# Shaping a minibinder against an NTF2 fold protein

The target is an NTF2 fold domain-containing protein from the Bacteroidota/Chlorobiota group.

Target sequence: MRKIPYISIFILLISSSLAFGQETDRLRMTEDQAKTILAKTLSDSTLHNVIGKKRIIKEEEKAVQFAEMVLFNFYDKEKIQTQQPYDIFEIDGYWIISGTLPKKMRGGTFMIIIDSRNYQVIKLTHGR

Starting minibinder, 63 residues: MSNPRFTEEQVKIMKEQLQAEFARKDLTEETFEKLTEEEAREFNREFAQGVIEEMRKRGVDPN

Every structure and outcome here is computed, so statements about binding describe a predicted interface that no experiment has checked.

## The binder's loops and third helix

What happens when R5E/F6L/P62I changes the loops at both ends of the binder? The design ranks worse than the start. These mutations reverse a charge, remove an aromatic ring and replace a rigid proline, but neither sequence can be placed reliably on the target, so contacts cannot explain the difference. The start remains the baseline, the best design so far, on which the next step is built.

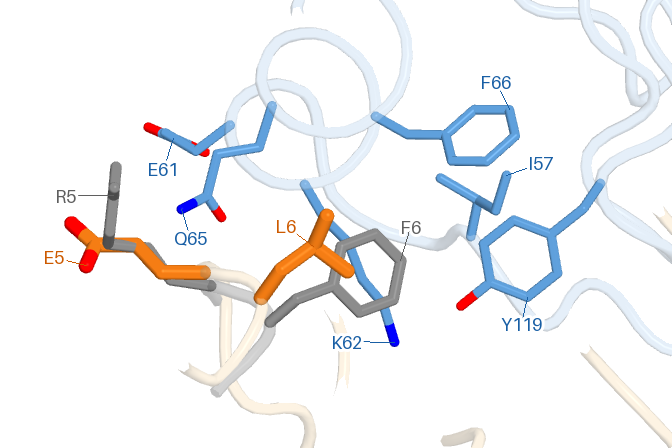
F6L and R5E near target Glu61, Lys62, Gln65 and Tyr119, with old side chains in gray, new ones in orange and target residues in blue. The close-ups each come from a single predicted structure, whose polar contacts are dashed; the text follows the consensus of the predictions, so the two can differ.

How does the binder respond to T36I/R45H, which makes a loop residue hydrophobic and puts histidine in helix 3? Predicted affinity is lower. The binding arrangement is uncertain both before and after, leaving no structural reason to offer, and both mutations are dropped.

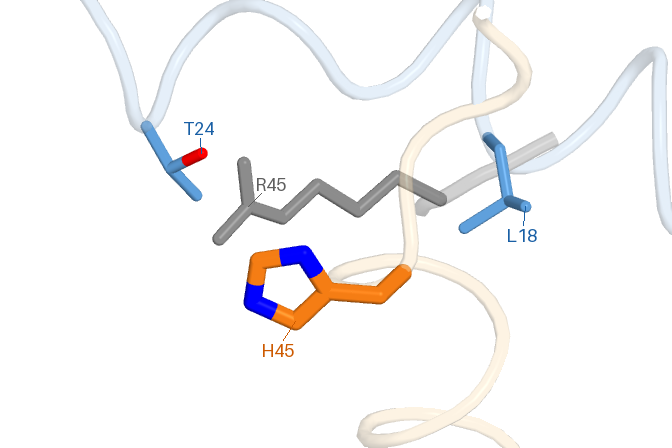
R45H near target Leu18 and Thr24, with the old binder superimposed on the new pose.

Suppose F6E/R45N puts an acid in the N-terminal loop and a short, neutral amide in helix 3: what follows? This step also ranks worse. Again there is no dependable pose to interpret, and the baseline is still the starting sequence.

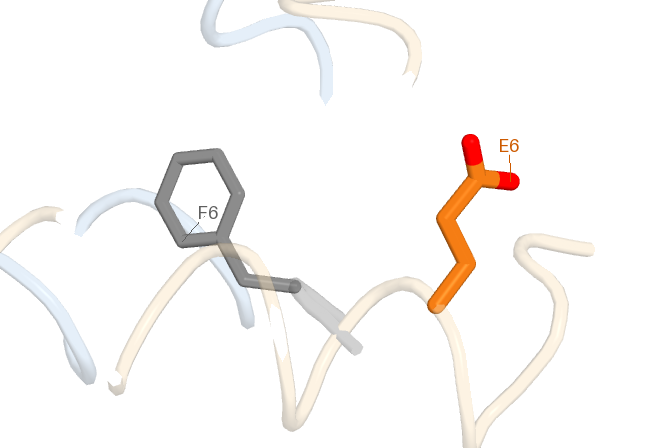
F6E, with the old binder overlaid on the new pose and no target residue near enough to draw.

## The first helix and the C-terminal tail

What should we expect from L18F/F22V/R45K, which moves an aromatic ring one turn along helix 1 and exchanges basic residues in helix 3? The design ranks far better, and it now has a credible pose. Binder Phe18 rests against target Asn73 and Phe74, while binder Val22 makes no lasting contact and binder Lys45 only grazes target Gln120.

A ring at position 18 plausibly gives the binder a foothold on this target helix, although the mutations arrive together and none can take sole credit. All three enter the baseline.

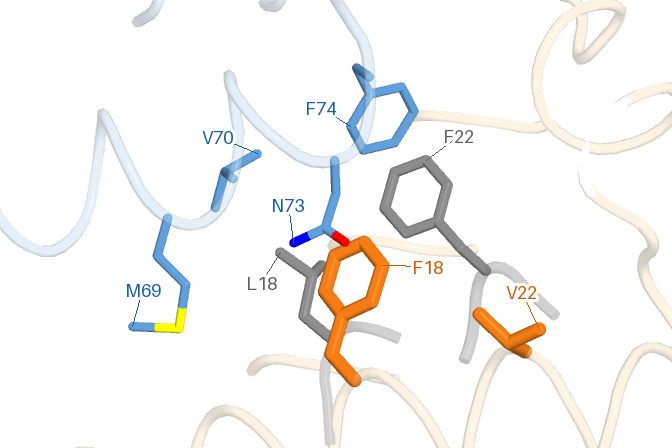
L18F and F22V with target Met69, Val70, Asn73 and Phe74.

And if P62M/N63E gives the binder's tail a flexible hydrophobic residue and a negative charge? It is predicted to bind much more weakly. Binder Met62 keeps the backbone hydrogen bond to target Tyr119 but loses the proline's packing against target Ile56. Binder Glu63 forms salt bridges with target Lys54 and Lys58, where the asparagine lay against target Ile56 and Lys58 and made a backbone hydrogen bond to target Lys62.

Binder Ile52 also leaves target Ile56. Salt bridges compete with water, and these probably cannot repay the lost packing, so the baseline stays as it is.

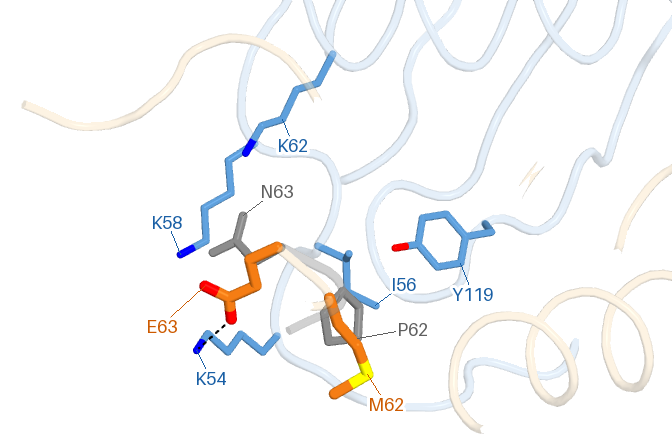
N63E and P62M beside target Lys54, Ile56, Lys58, Lys62 and Tyr119.

What does V51M/N63W do, with larger side chains in both helix 3 and the tail? The predicted effect is strongly negative. In the baseline, binder Val51 sits against target Tyr119, and binder Asn63 engages target Ile56, Lys58 and Lys62. The variant has no trustworthy pose at all and is discarded. Crowding is a possible cause, but there are no new contacts to confirm it.

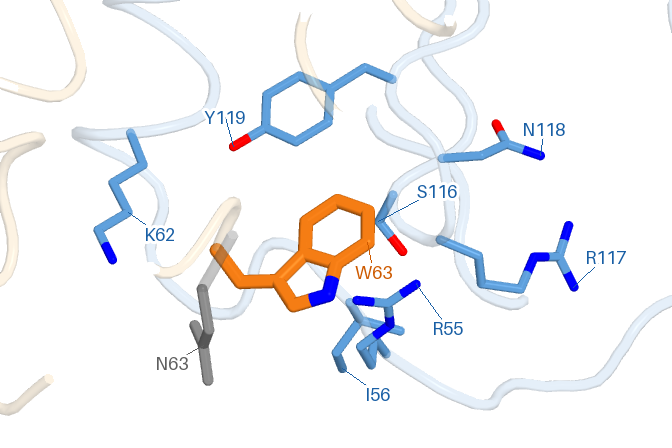
N63W among target residues including Arg55, Ile56, Lys62 and Tyr119.

How about F18Y/F32M, which adds a hydroxyl to the ring in helix 1 and replaces a ring in helix 2? This pair ranks far worse and is not kept. Binder Phe18 and Phe32 each contact target Asn73 and Phe74 in the baseline. Afterwards, binder Tyr18 retains only target Asn73 and binder Met32 only target Phe74, which binder Leu35 now also reaches. The polar hydroxyl may be unwelcome beside the target's ring, but this step cannot separate the two mutations.

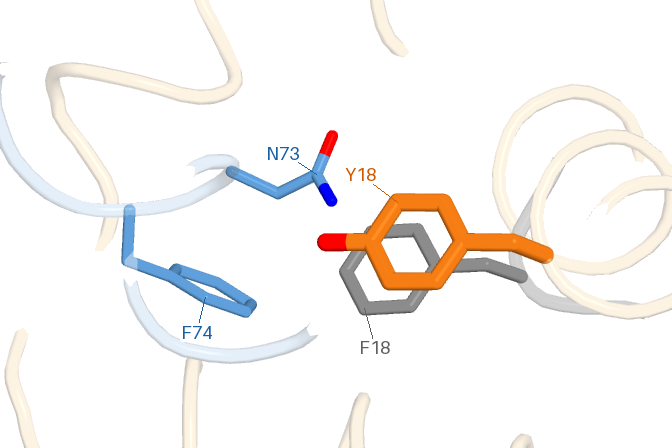
F18Y next to target Asn73 and Phe74.

## The N-terminal loop and the helical face

Where does F6A/K45Y lead, taking a ring out of the N-terminal loop and adding one to helix 3? Predicted affinity is much lower, and the binder can no longer be positioned with confidence. In the baseline, which is retained, binder Phe6 nestles against target Lys62, Gln65 and Tyr119, with a backbone hydrogen bond to that glutamine, whereas binder Lys45 hardly reaches the target. Alanine cannot fill the space of a ring, making it the likelier cause, though the tyrosine may contribute.

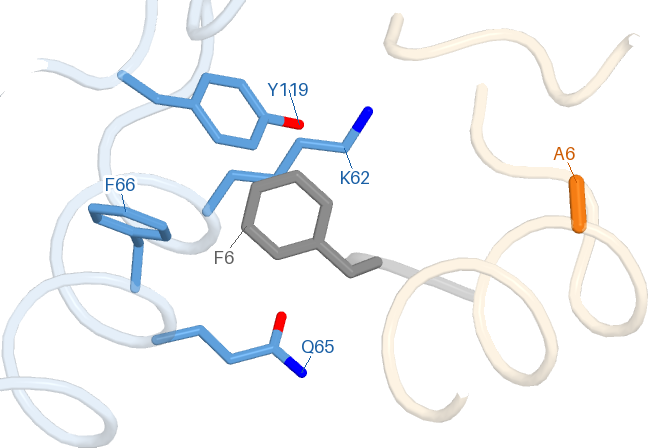
F6A with target Lys62, Gln65, Phe66 and Tyr119, the variant superimposed on the earlier design's pose.

What comes of shortening two side chains in helix 3 with E37T/A48G? The step is expected to reduce affinity and is left behind. Binder Thr37 loses the glutamate's faint contact with target Thr125. Binder Ala48 fits against target Tyr119 and Gln120, but glycine only brushes target Asn118 and Tyr119. Even a methyl group may be useful packing here, and glycine also tends to destabilize a helix.

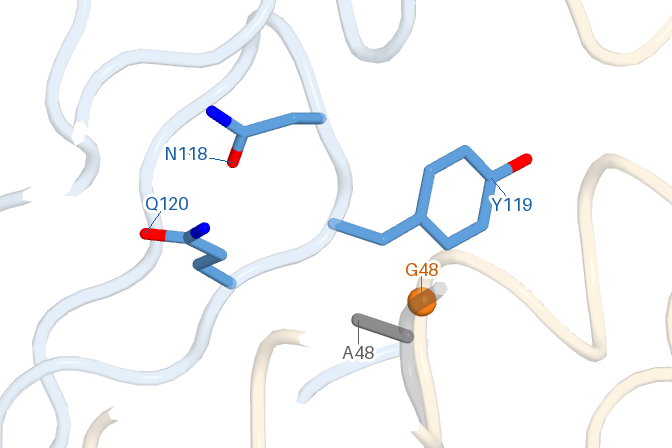
A48G opposite target Asn118, Tyr119 and Gln120.

What if F18W/N63W places tryptophan in both helix 1 and the tail? The design ranks far worse, so the baseline holds. Binder Trp18 keeps the phenylalanine's contacts with target Asn73 and Phe74, adds target Val70 and forms a hydrogen bond to the asparagine. Binder Trp63 stays on target Ile56 but gives up target Lys58 and the backbone hydrogen bond to target Lys62.

The contacts at position 18 do not explain a loss. Suspicion falls on N63W, now present in two unfavorable steps, though neither tests it alone.

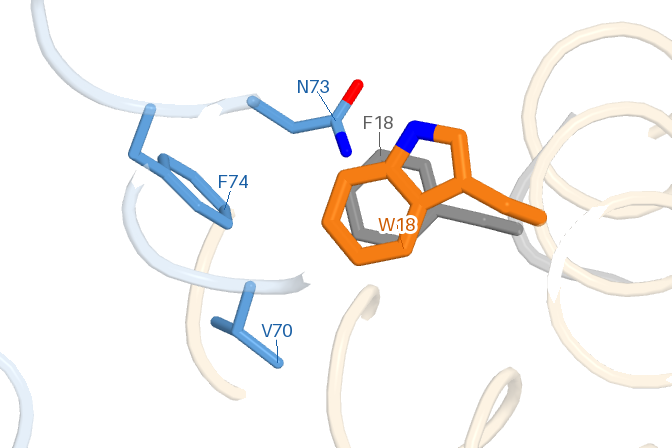
F18W alongside target Val70, Asn73 and Phe74.

How does helix 3 take the added aromatic bulk of F43W/A48F? The variant is predicted to bind far more weakly and is set aside. Beforehand, binder Phe43 just skims target Phe74, and binder Ala48 lies close against target Tyr119 and Gln120. Afterwards, no reliable pose emerges. Together with the glycine result, this suggests that position 48 suits something about the size of alanine, although each test includes another mutation.

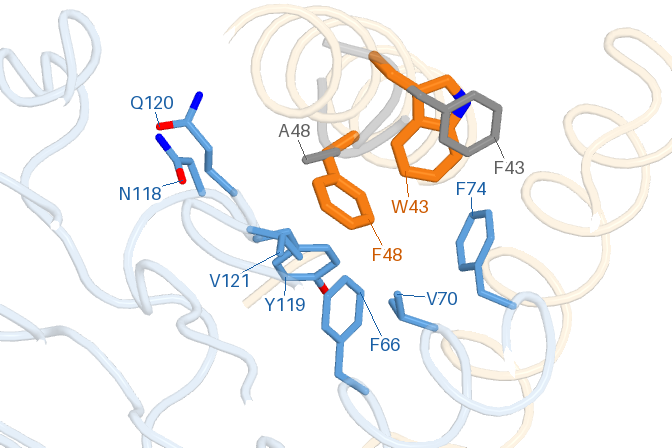
A48F and F43W with target residues including Phe66, Phe74, Tyr119 and Gln120.

Which way does R5A/M14I/E37D move the design, with changes in the N-terminal loop and in helices 1 and 3? It is expected to reduce affinity sharply. Binder Arg5 loses its packing and salt bridge with target Glu61, leaving alanine with only glancing contacts. Binder Ile14 keeps target Phe66 and Met69 but misses target Tyr119, which the longer methionine reaches. Binder position 37 stays marginal, now near target Asp44.

Binder Phe6, Val11 and Lys15 gain contact with target Met69. However, binder Asn3 loses its backbone hydrogen bond to target Lys62, and binder Phe32 and Ala40 part from target Asn73 and Phe74, respectively. The losses apparently outweigh the gains, and nothing is carried forward.

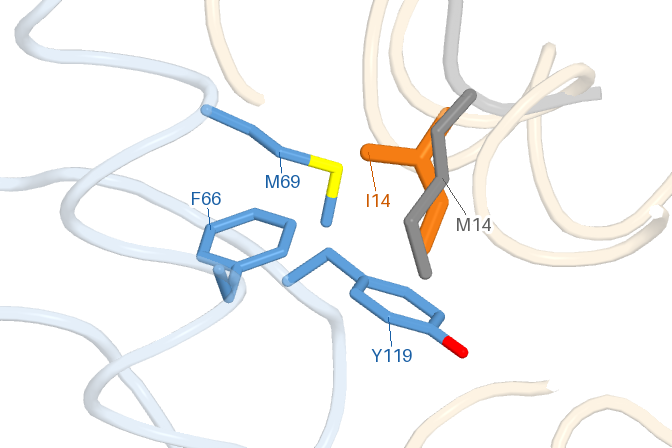
M14I facing target Phe66, Met69 and Tyr119.

What about R5K/F6Y/K45E, two conservative loop mutations and a charge reversal in helix 3? The predicted effect is negative, and the baseline is unchanged. Binder Lys5 lies along target Glu61 and Gln65 without the arginine's salt bridge. Binder Tyr6 preserves the contacts with target Lys62 and Gln65 but loses target Tyr119, while binder Glu45, like the lysine, scarcely meets target Gln120.

Elsewhere, binder Phe18 gains target Met69 and Val70, and binder Val22 gains target Phe74, but binder Met14, Phe32 and Ala40 each lose packing. The looser hold of the loop may account for the result, though the changes are too widespread to be sure.

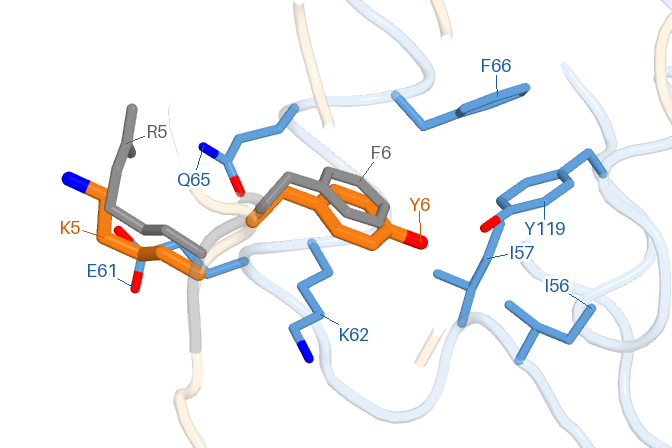
F6Y and R5K near target Glu61, Lys62, Gln65 and Tyr119.

## Around target Phe66, Phe74 and Ile56

What is the effect of N44F/V51I, which replaces an amide with a ring and lengthens a branched side chain in helix 3? The binder is predicted to bind more tightly. Binder Asn44 already touches target Phe74 and Val121, and phenylalanine extends that reach to target Val70 and Leu124. Binder Ile51 keeps the valine's contact with target Tyr119 and adds target Phe66.

Both mutations plausibly cover hydrophobic surface more fully, and both join the baseline. Binder Arg5 and Lys15 also gain target Gln65 and Met69, respectively, while binder Phe32 loses target Asn73 and binder Ala40 loses target Phe74.

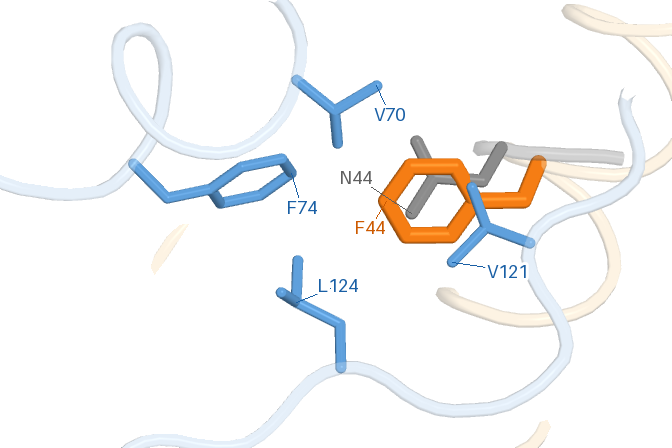
N44F among target Val70, Phe74, Val121 and Leu124.

How does this baseline fare with F32M/N63S, a methionine in helix 2 and a smaller polar residue at the tail? Predicted affinity is higher, and the pair is carried forward. The contacts do not reveal why: binder position 32 rests on target Phe74 and binder position 63 on target Ile56, both before and after. F32M fared poorly alongside F18Y, which now hints that the tyrosine was the burden there, although the baseline has changed in between.

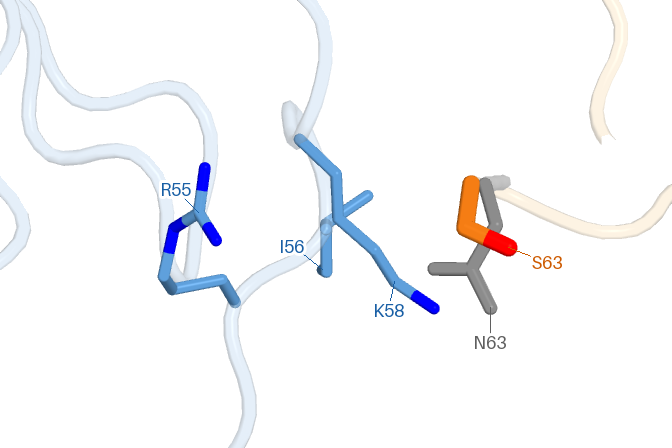
N63S beside target Arg55, Ile56 and Lys58.

What happens when F6L/I51L/M55I exchanges hydrophobic residues for others in the N-terminal loop and helix 3? The design ranks far worse and is not adopted. Binder Leu6 keeps target Lys62 and Gln65, including the backbone hydrogen bond, but loses target Tyr119. Binder Leu51 keeps that tyrosine but loses target Phe66, and binder position 55 remains at the tyrosine's fringe.

The pose also shifts. Hydrogen bonds from binder Ser2 to target Glu59 and between the backbones of binder Pro4 and target Lys62 disappear, as does the packing of binder Lys45 against target Gln120. Side-chain shape seems to matter here beyond hydrophobicity alone.

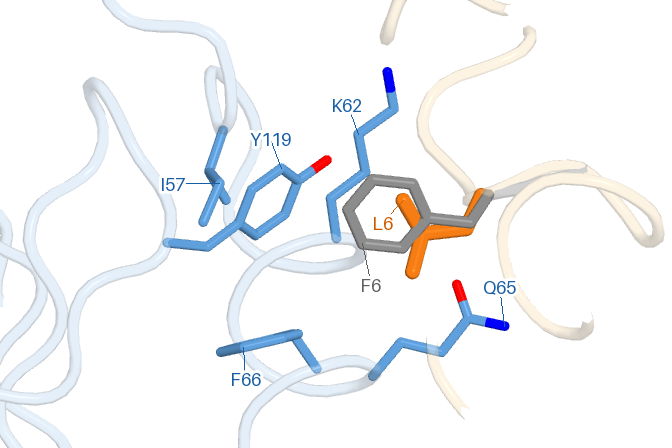
F6L with target Ile57, Lys62, Gln65, Phe66 and Tyr119.

## The whole interface

The best design carries L18F/F22V/F32M/N44F/R45K/V51I/N63S. It ranks far better than the start, and its interface is predicted with confidence.

Final sequence: MSNPRFTEEQVKIMKEQFQAEVARKDLTEETMEKLTEEEAREFFKEFAQGIIEEMRKRGVDPS

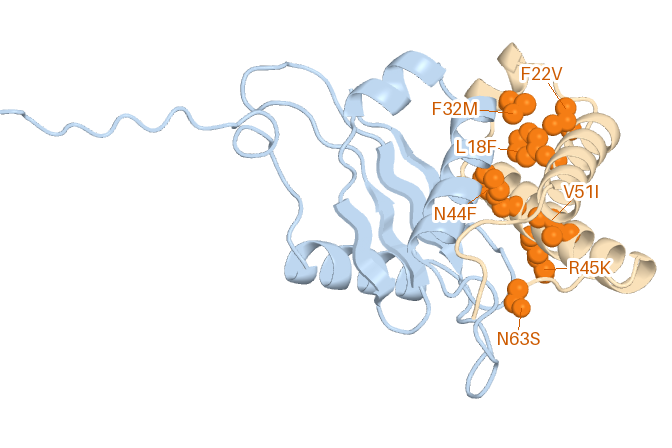
The final complex, with the target in pale blue, the binder in pale orange and side chains that differ from the start as orange spheres.

So what does this target want from a binder? The predictions favor well-fitted hydrophobic side chains over the target helix bearing Phe66, Met69, Val70 and Phe74, and over the target loop around Tyr119. On the binder, that means phenylalanine at 18, 44 and 47, methionine at 14 and 32, isoleucine at 51 and 52, and a small alanine at 48. At the binder's ends, they favor Phe6 reaching target Tyr119, backbone hydrogen bonds from the N-terminal loop to target Lys62 and Gln65, and a compact tail of Pro62 and Ser63 beside target Tyr119 and Ile56.

Because the mutations come in groups, the cautions are inferences. The predictions disfavor binders that replace Phe6, put tyrosine or tryptophan at 18, shrink or greatly enlarge Ala48, use methionine or leucine at 51, or end in tryptophan or glutamate. Designs that give up packing against target Tyr119 repeatedly rank worse, so that contact is one to preserve.